# Side-chain choices in a minibinder for Stage V sporulation protein G

An arginine projects from a helix of Stage V sporulation protein G from Thermoanaerobacteraceae, offering a binder both a charged tip and a hydrocarbon stem. Here, variants of a 78-residue minibinder are compared at the surrounding site. All structures and outcomes are computational estimates, and none has been measured.

Target sequence: MRVTKTVFQKYENGRLKGFAKVFLDDSFVVVTRVVQGRNGLIVALPDHTNKEGKRSLVAYPVDRGLRQEIIENVIKAYKEAE

Starting binder: GKIDYDIYDVSSNGNYEILALVEDRKEGKRLERKIRKNVKDIKSIYFERIGGNLFLTIVFKSQDSFEKARDYLEREYQ

Structure prediction before any mutation:
């Protein structure tokens, strides 16, 4: 499974810089958030907070190689859109 | 300020992970030592460089150890 396209959409609110649509094999889209952290940009995956205030990911790469590819492509798309 | 991090909750293999964004390996090593001192049931800790960022990646054996580490990071690294 590969990242085949990444589209950044600017939306600034505090540390939030916007959203990146990550296309996987031209077949599935995961929407990530680009957030400014203290030591660099953070690529936040889709999550859900339950009634008890517990946060968990709802869409995420199981393969660590794909995780690296998603983060790299999202940061690249953000920087090209600056 | 806080250590900014991505949280990976559960994989199909039951792994819980924290990616802690650190400035350099010195900061990462200090954080690793503090995490190991305060949190049990750690599966592995290692460095990853992704998109120019340096992460200390922490893999937990259980949800409990993951939540303890997350709480520790939020309290101690503001």
């Amino acid at each position: 499974m590969r990242v085949t396209k990444t589209v950044f959409q600017k939306y600034e609110n505090g540390r939030l810089k916007g959203f990146a649509k990550v296309f996987l094999d031209d077949s599935f889209v995961v929407v990530t958030r680009v957030v400014q952290g203290r030591n660099g940009l953070i690529v936040a995956l889709p999550d859900h907070t339950n009634k008890e205030g517990k946060r968990s990911l709802v869409a995420y790469p199981v393969d660590r190689g794909l995780r690296q590819e998603i983060i790299e492509n999202v940061i690249k798309a953000y920087k090209e859109a600056e | 300020g806080k250590i900014d991090y991505d949280i990976y909750d559960v994989s199909s293999n039951g792994n819980y992970e924290i990616l802690a964004l650190v400035e350099d390996r010195k900061e990462g090593k200090r954080l690793e030592r503090k995490i190991r001192k305060n949190v049990k049931d750690i599966k592995s800790i290692y460095f990853e460089r992704i998109g120019g960022n340096l992460f200390l990646t922490i893999v937990f054996k259980s949800q409990d150890s993951f939540e303890k580490a997350r709480d520790y990071l939020e309290r101690e690294y503001q």

Each step makes substitutions in the template, the best binder so far.

## Step 1

What does p.Leu21Asp + p.Ile50Gln do? Both positions are on binder strands: Leu21 meets target Asn39 and Gly40, and Ile50 rests against helix residues Gln68, Ile71 and Glu72 of the target.

Predicted affinity falls, and the template stays. The variant cannot be placed reliably, but making two nonpolar contacts polar probably weakens packing.

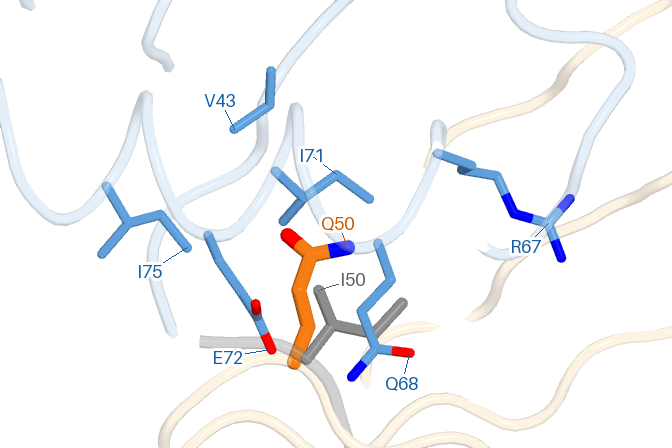
Overlaid on the template's pose, p.Ile50Gln is shown near target Gln68, Ile71 and Glu72, with the old side chain gray, the new orange and target residues blue. Only one of the repeated predictions is pictured each time, with dashes for its possible hydrogen bonds; only those that persist from model to model count as bonds in the text.

## Step 2

How does p.Ile7Phe + p.Tyr8Phe + p.Leu21Asp fare? On the binder's first strand, Ile7 grazes target Arg55 and Leu57, and Tyr8 lies against target Leu45 and Arg67. Binder Leu21 meets the target's Asn39 loop.

The calculation disfavors it and leaves its position uncertain. Asp21, shared with step 1, is a plausible suspect.

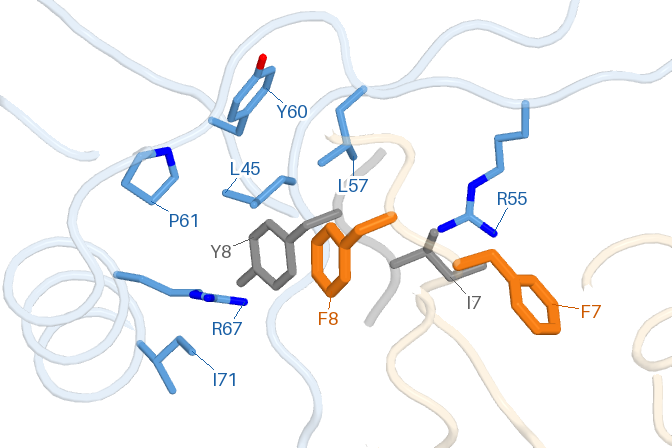
The substitutions p.Ile7Phe + p.Tyr8Phe appear beside target Leu45, Leu57 and Arg67.

## Step 3

What follows from p.Asp9Pro + p.Ser11Leu + p.Asn13Asp? In this binder loop, Asp9 contacts target Leu57, Ser11 brushes target Tyr60, and Asn13 has no consistent partner.

Predicted affinity rises sharply, making this the template. Pro9 now lies against target Tyr60, Leu11 covers target Val62 and Arg64, and Asp13 forms a salt bridge with that arginine. Elsewhere, backbone hydrogen bonds appear at target Arg38, Arg55 and Val62, while binder Asp4 and Glu67 lose salt bridges. Loop stiffening, nonpolar burial and charge pairing may all contribute.

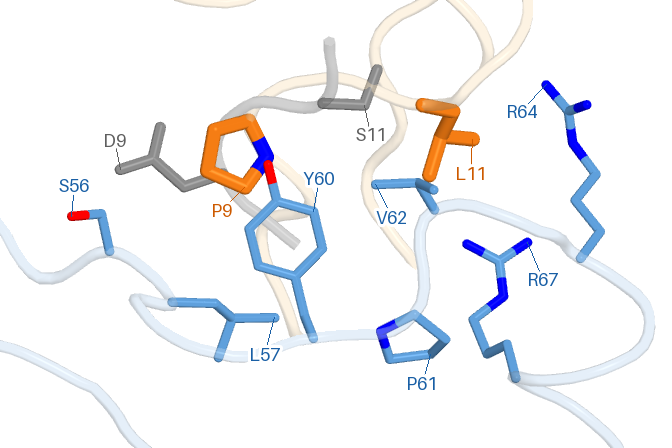
Target Tyr60, Val62 and Arg64 are drawn around p.Asp9Pro + p.Ser11Leu.

## Step 4

What happens with p.Leu19Val + p.Asn53Glu? On the binder's sheet, Leu19 leans on target Arg67, and Asn53 hydrogen-bonds to the backbone of target Leu41.

The pair is predicted to bind far worse. Val19 scarcely reaches Arg67, whereas Glu53 keeps a bond to Leu41 and presses against target Gly40. Lost cover over the arginine, or a charge crowded against backbone, could be responsible.

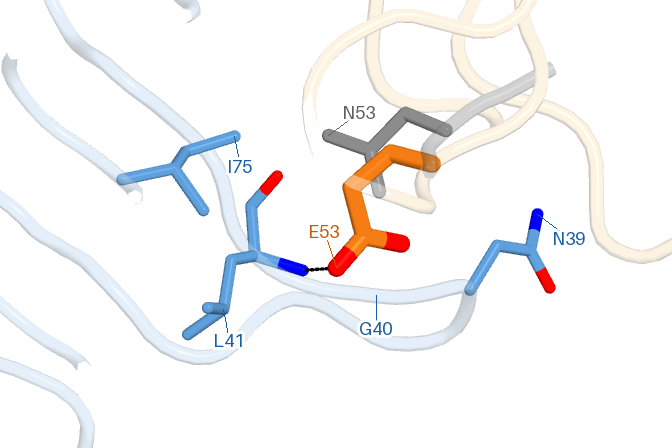
Here p.Asn53Glu is shown with target Asn39, Gly40 and Leu41.

## Step 5

Does p.Pro9Val + p.Glu23Gln matter? In the binder's loops, Pro9 touches target Tyr60, and Glu23 skims target Arg38 and Asn39.

Predicted affinity is much lower, with no dependable bound arrangement. Valine lacks proline's backbone constraint, which may matter, though Gln23 also removes a charge near an arginine.

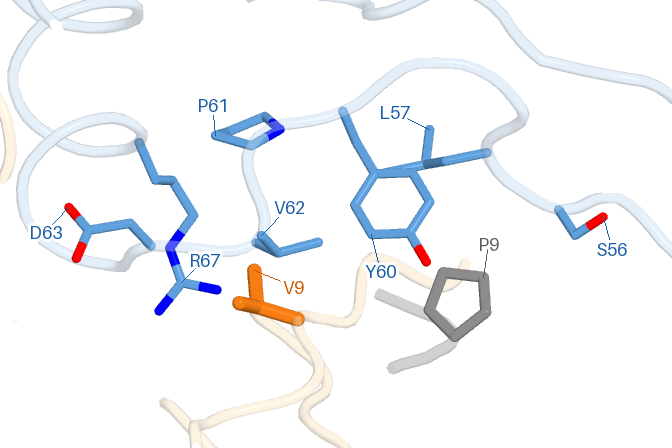
Laid onto the template's pose, p.Pro9Val appears near target Leu57 and Tyr60.

## Step 6

What about p.Val10Phe + p.Leu19Ala + p.Ile50Leu? Binder Val10 makes a backbone hydrogen bond with target Tyr60, Leu19 contacts target Arg67, and Ile50 meets target Gln68 and Ile71.

The set is predicted to be severely damaging, and its contacts are unresolved. As in step 4, binder position 19 is shortened, hinting that leucine's reach is useful.

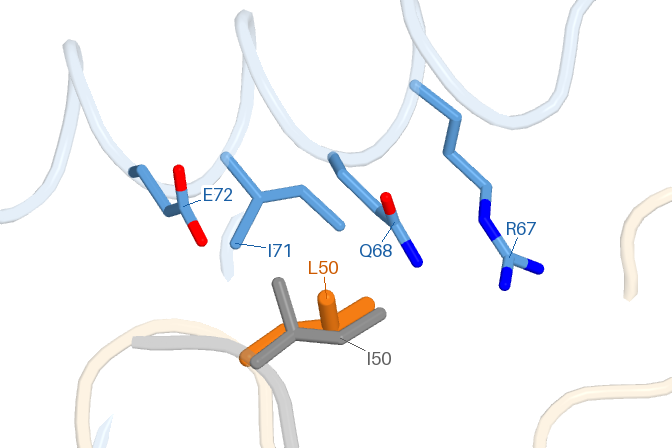
Target Gln68 and Ile71 are shown beside p.Ile50Leu.

## Step 7

Where does p.Ile3Ser + p.Val10Ala + p.Leu21Asp lead? Binder Ile3 lightly touches target Arg38, Val10 bonds through its backbone to target Tyr60, and Leu21 covers target Asn39 and Gly40.

Predicted affinity falls steeply, and no trustworthy complex emerges. Aspartate may be a poor cover for this target loop, although it is never tested alone.

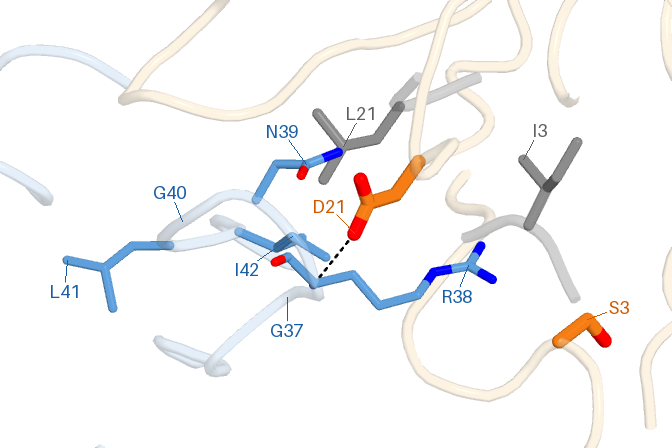
The view shows p.Ile3Ser + p.Leu21Asp with target Arg38, Asn39 and Gly40.

## Step 8

How does p.Tyr8Leu + p.Glu17Val compare? Binder Tyr8 nestles among target Leu45, Leu57, Tyr60, Pro61 and Arg67. On the binder's second strand, Glu17 forms salt bridges with target Arg64 and Arg67.

The calculation strongly disfavors the pair. Its geometry is uncertain, but valine cannot form salt bridges, a likely cost.

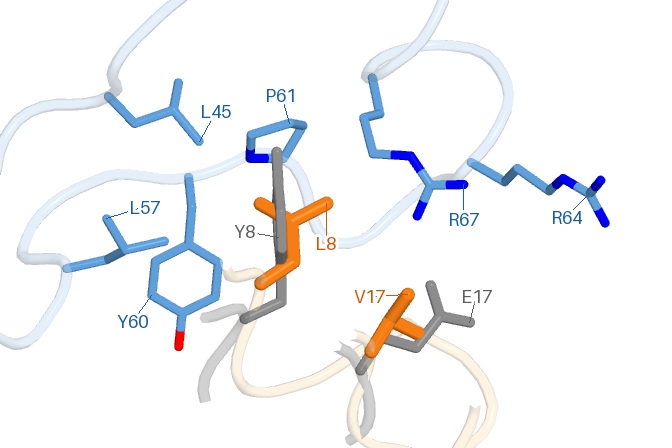
Target Tyr60, Arg64 and Arg67 accompany p.Tyr8Leu + p.Glu17Val.

## Step 9

What is the effect of p.Tyr8Arg + p.Leu21Ala? Binder Tyr8 occupies the patch between target Leu45 and Arg67, while Leu21 lies over target Asn39 and Gly40.

This variant is predicted to bind much worse. Arg8 retains only the Arg67 contact, and Ala21 only its backbone hydrogen bond to Asn39. Reduced packing and neighboring positive charges probably both count against it.

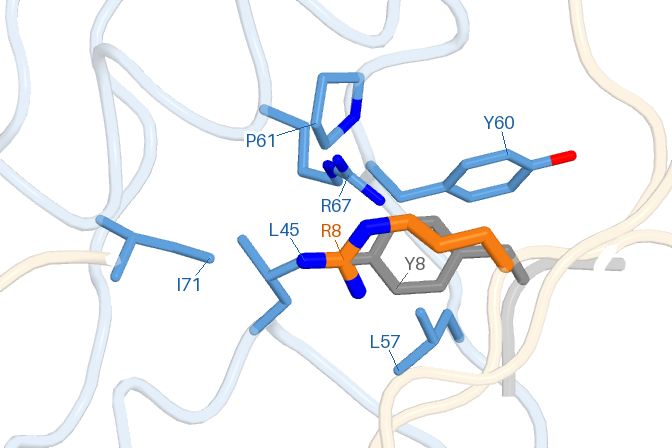
The substitution p.Tyr8Arg is drawn among target Leu45, Pro61 and Arg67.

## Step 10

What comes of p.Leu11Trp + p.Asn15Tyr + p.Ile50Asn? Binder Leu11 contacts target Val62 and Arg64, nearby Asn15 grazes that arginine, and Ile50 meets target Gln68 and Ile71.

Predicted affinity is far lower, without a reliable placement. The aromatic rings may crowd the loop, and asparagine may suit nonpolar Ile71 poorly, as glutamine might in step 1.

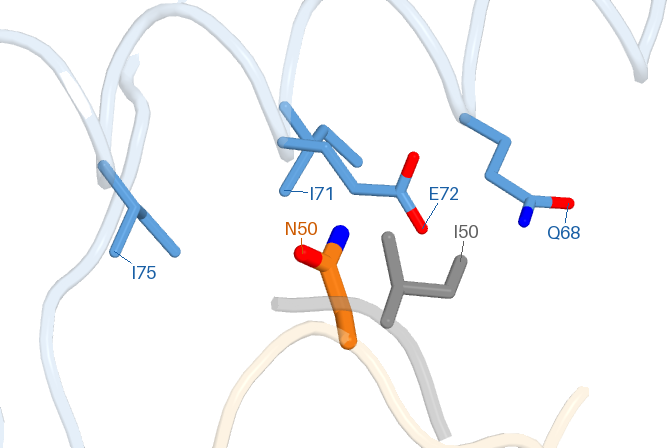
Superimposed on the template's pose, p.Ile50Asn appears with target Gln68 and Ile71.

## Step 11

How does the binder respond to p.Asn53Val + p.Glu74Trp? Its Asn53 bonds to the backbone of target Leu41, and Glu74, on its second helix, rests against target Lys54.

The change is predicted to be highly damaging. No clear binding mode results, but losing a hydrogen-bonding amide and an acid beside lysine could each hurt.

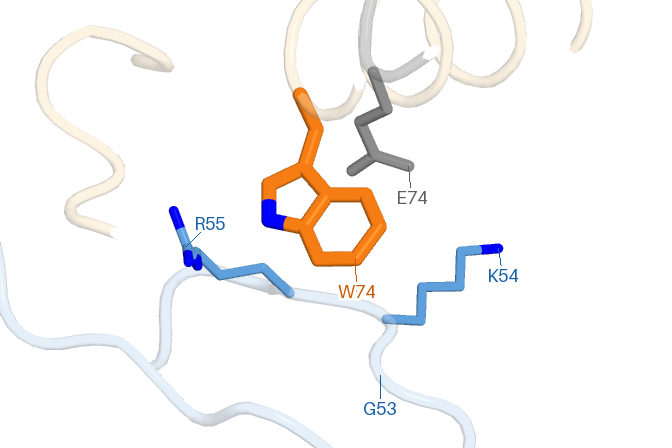
Target Lys54 and Arg55 are drawn near p.Glu74Trp.

## Step 12

What does p.Asp6Glu + p.Val10Lys bring? Binder strand residue Asp6 only skims target Val43 and Arg55, and Val10 has its backbone bond to target Tyr60.

Predicted affinity is much higher, and the variant becomes the template. Glu6 remains marginal to the interface, and Lys10 keeps the backbone bond. Binder Asp4 regains a hydrogen bond to target Arg38, while binder Tyr5 and Glu48 lose links to target Arg55 and Arg67, respectively. These contacts do not explain so large a gain.

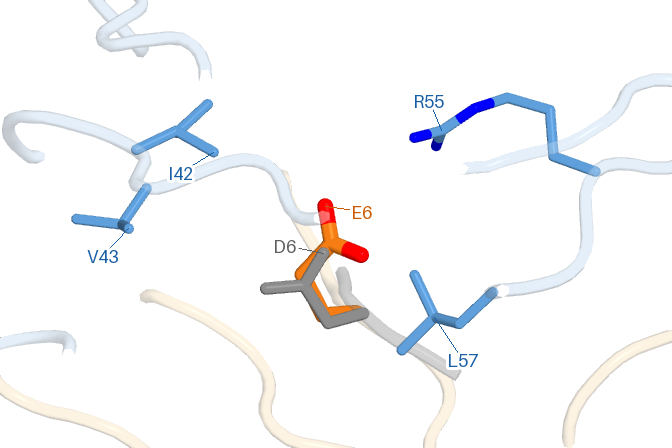
Here p.Asp6Glu appears with target Ile42, Val43, Arg55 and Leu57.

## Step 13

What results from p.Lys2Gln + p.Tyr8Glu + p.Pro9Leu? Binder Lys2 makes a backbone bond to target Arg38, Tyr8 fills the patch beside target Arg67, and Pro9 touches target Leu57 and Tyr60.

The trio is heavily disfavored by the calculation. Gln2 loses the bond, Glu8 contacts only Arg67, and Leu9 only Tyr60. Thinner packing may contribute, as may losing proline's rigidity, echoing step 5.

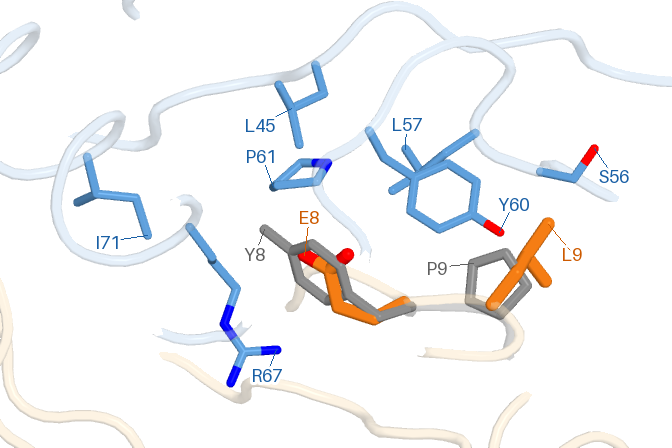
Target Leu57, Tyr60 and Arg67 frame p.Tyr8Glu + p.Pro9Leu.

## Step 14

Does p.Lys10Leu + p.Lys43Asp shift the prediction? Binder Lys10 bonds through its backbone to target Tyr60, while Lys43, on the binder's third strand, has no lasting target contact.

Predicted affinity falls. Leu10 preserves the bond and Asp43 stays off the interface, though binder Pro9 loses touch with target Leu57. The contacts offer little explanation.

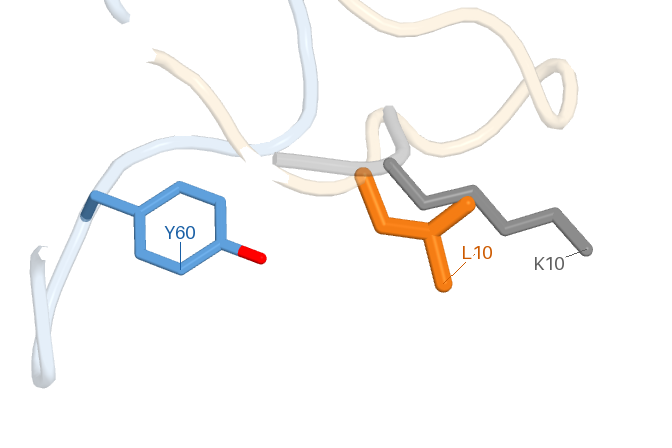
The substitution p.Lys10Leu is shown beside target Tyr60.

## Step 15

How does p.Tyr5Phe + p.Tyr8Gln turn out? On the binder's first strand, Tyr5 has no regular partner, while Tyr8 contacts target Leu45, Leu57, Tyr60, Pro61 and Arg67.

The pair is predicted to be advantageous and joins the template. Gln8 hydrogen-bonds to Arg67 and the backbone of Pro61, and binder Ile7 settles against Leu57, although binder Lys10 loses its backbone bond. Phe5 remains uninvolved, so the neutral amide, both donor and acceptor, seems the likelier cause, though it is not isolated.

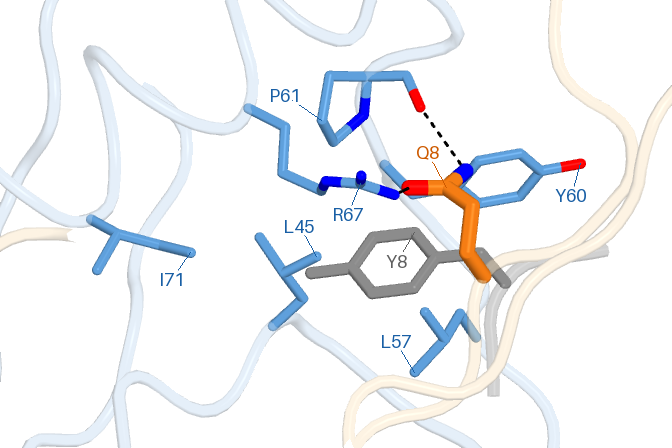
Target Leu45, Pro61 and Arg67 surround p.Tyr8Gln.

## Step 16

What changes with p.Glu6Ile + p.Gln8Trp + p.Glu23Gln? Binder Glu6 brushes target Ile42, Val43 and Arg55, Gln8 bonds to target Pro61 and Arg67, and Glu23 grazes target Asn39.

The design is predicted to bind far worse. Trp8 trades hydrogen bonds for packing, Ile6 loses contact, and Gln23 stays peripheral. Binder Ile7 leaves target Leu57, and binder Glu27 loses a salt bridge to target Arg38. The bulky ring may unsettle the fit, and removing acids near a basic surface may add to the cost.

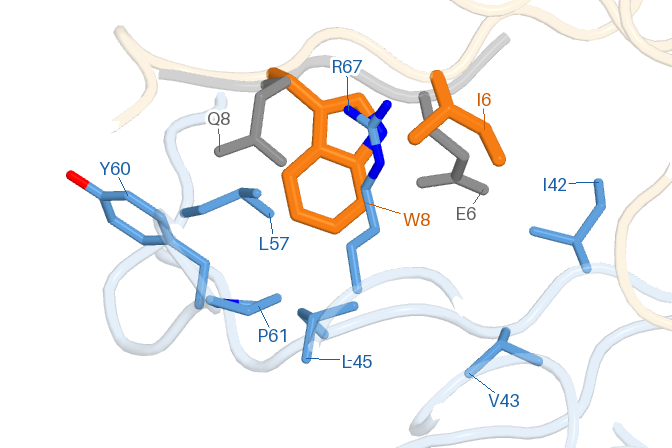
The view shows p.Glu6Ile + p.Gln8Trp with target Ile42, Leu45, Pro61 and Arg67.

## Step 17

What does p.Lys10Arg + p.Glu17Asp do? Binder Lys10 lightly contacts target Tyr60 and Val62, and Glu17 pairs with target Arg64 and Arg67.

Predicted affinity is lower, so the template stands. Arg10 remains peripheral and Asp17 keeps both salt bridges, while binder Ile7 slips off target Leu57. The shorter acid might shift the sheet, but the contacts leave the cause unclear.

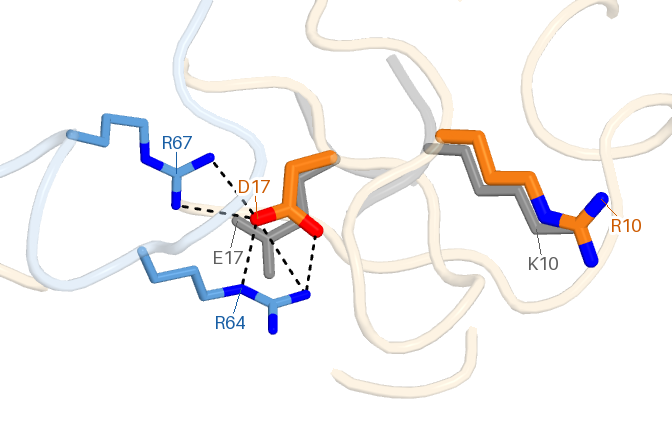
Target Arg64 and Arg67 are drawn with p.Lys10Arg + p.Glu17Asp.

## The resulting design

The best design comes from step 15 and carries p.Tyr5Phe + p.Asp6Glu + p.Tyr8Gln + p.Asp9Pro + p.Val10Lys + p.Ser11Leu + p.Asn13Asp. It is predicted to bind far better than the start, with a confidently modelled interface.

Its sequence: GKIDFEIQPKLSDGNYEILALVEDRKEGKRLERKIRKNVKDIKSIYFERIGGNLFLTIVFKSQDSFEKARDYLEREYQ

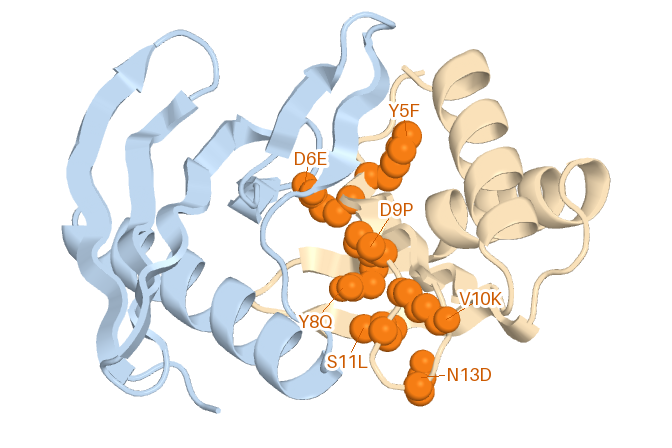
The whole complex shows the target pale blue and the binder pale orange, with side chains that differ from the start as orange spheres.

## What does this target want from a binder?

The predictions favor surrounding target Arg64 and Arg67 with acids for their charged tips (binder Asp13 and Glu17) and leucines for packing (binder Leu11 and Leu19). Nearby, they favor a hydrogen-bonding glutamine at binder position 8 and a proline at 9, against target Leu57 and Tyr60. Binder Glu6 and Lys10 are favored together, for unclear reasons.

Elsewhere, the preferred designs keep nonpolar Leu21 over target Asn39 and Gly40, Ile50 against the target helix, and the amide of Asn53 bonded to the backbone of target Leu41.

The calculation disfavors variants that put polar residues at binder positions 21 or 50, shorten Glu17 or Leu19, replace Pro9 or Asn53, or place a charge or tryptophan at 8. Because substitutions always come in groups, each single-position preference remains an inference.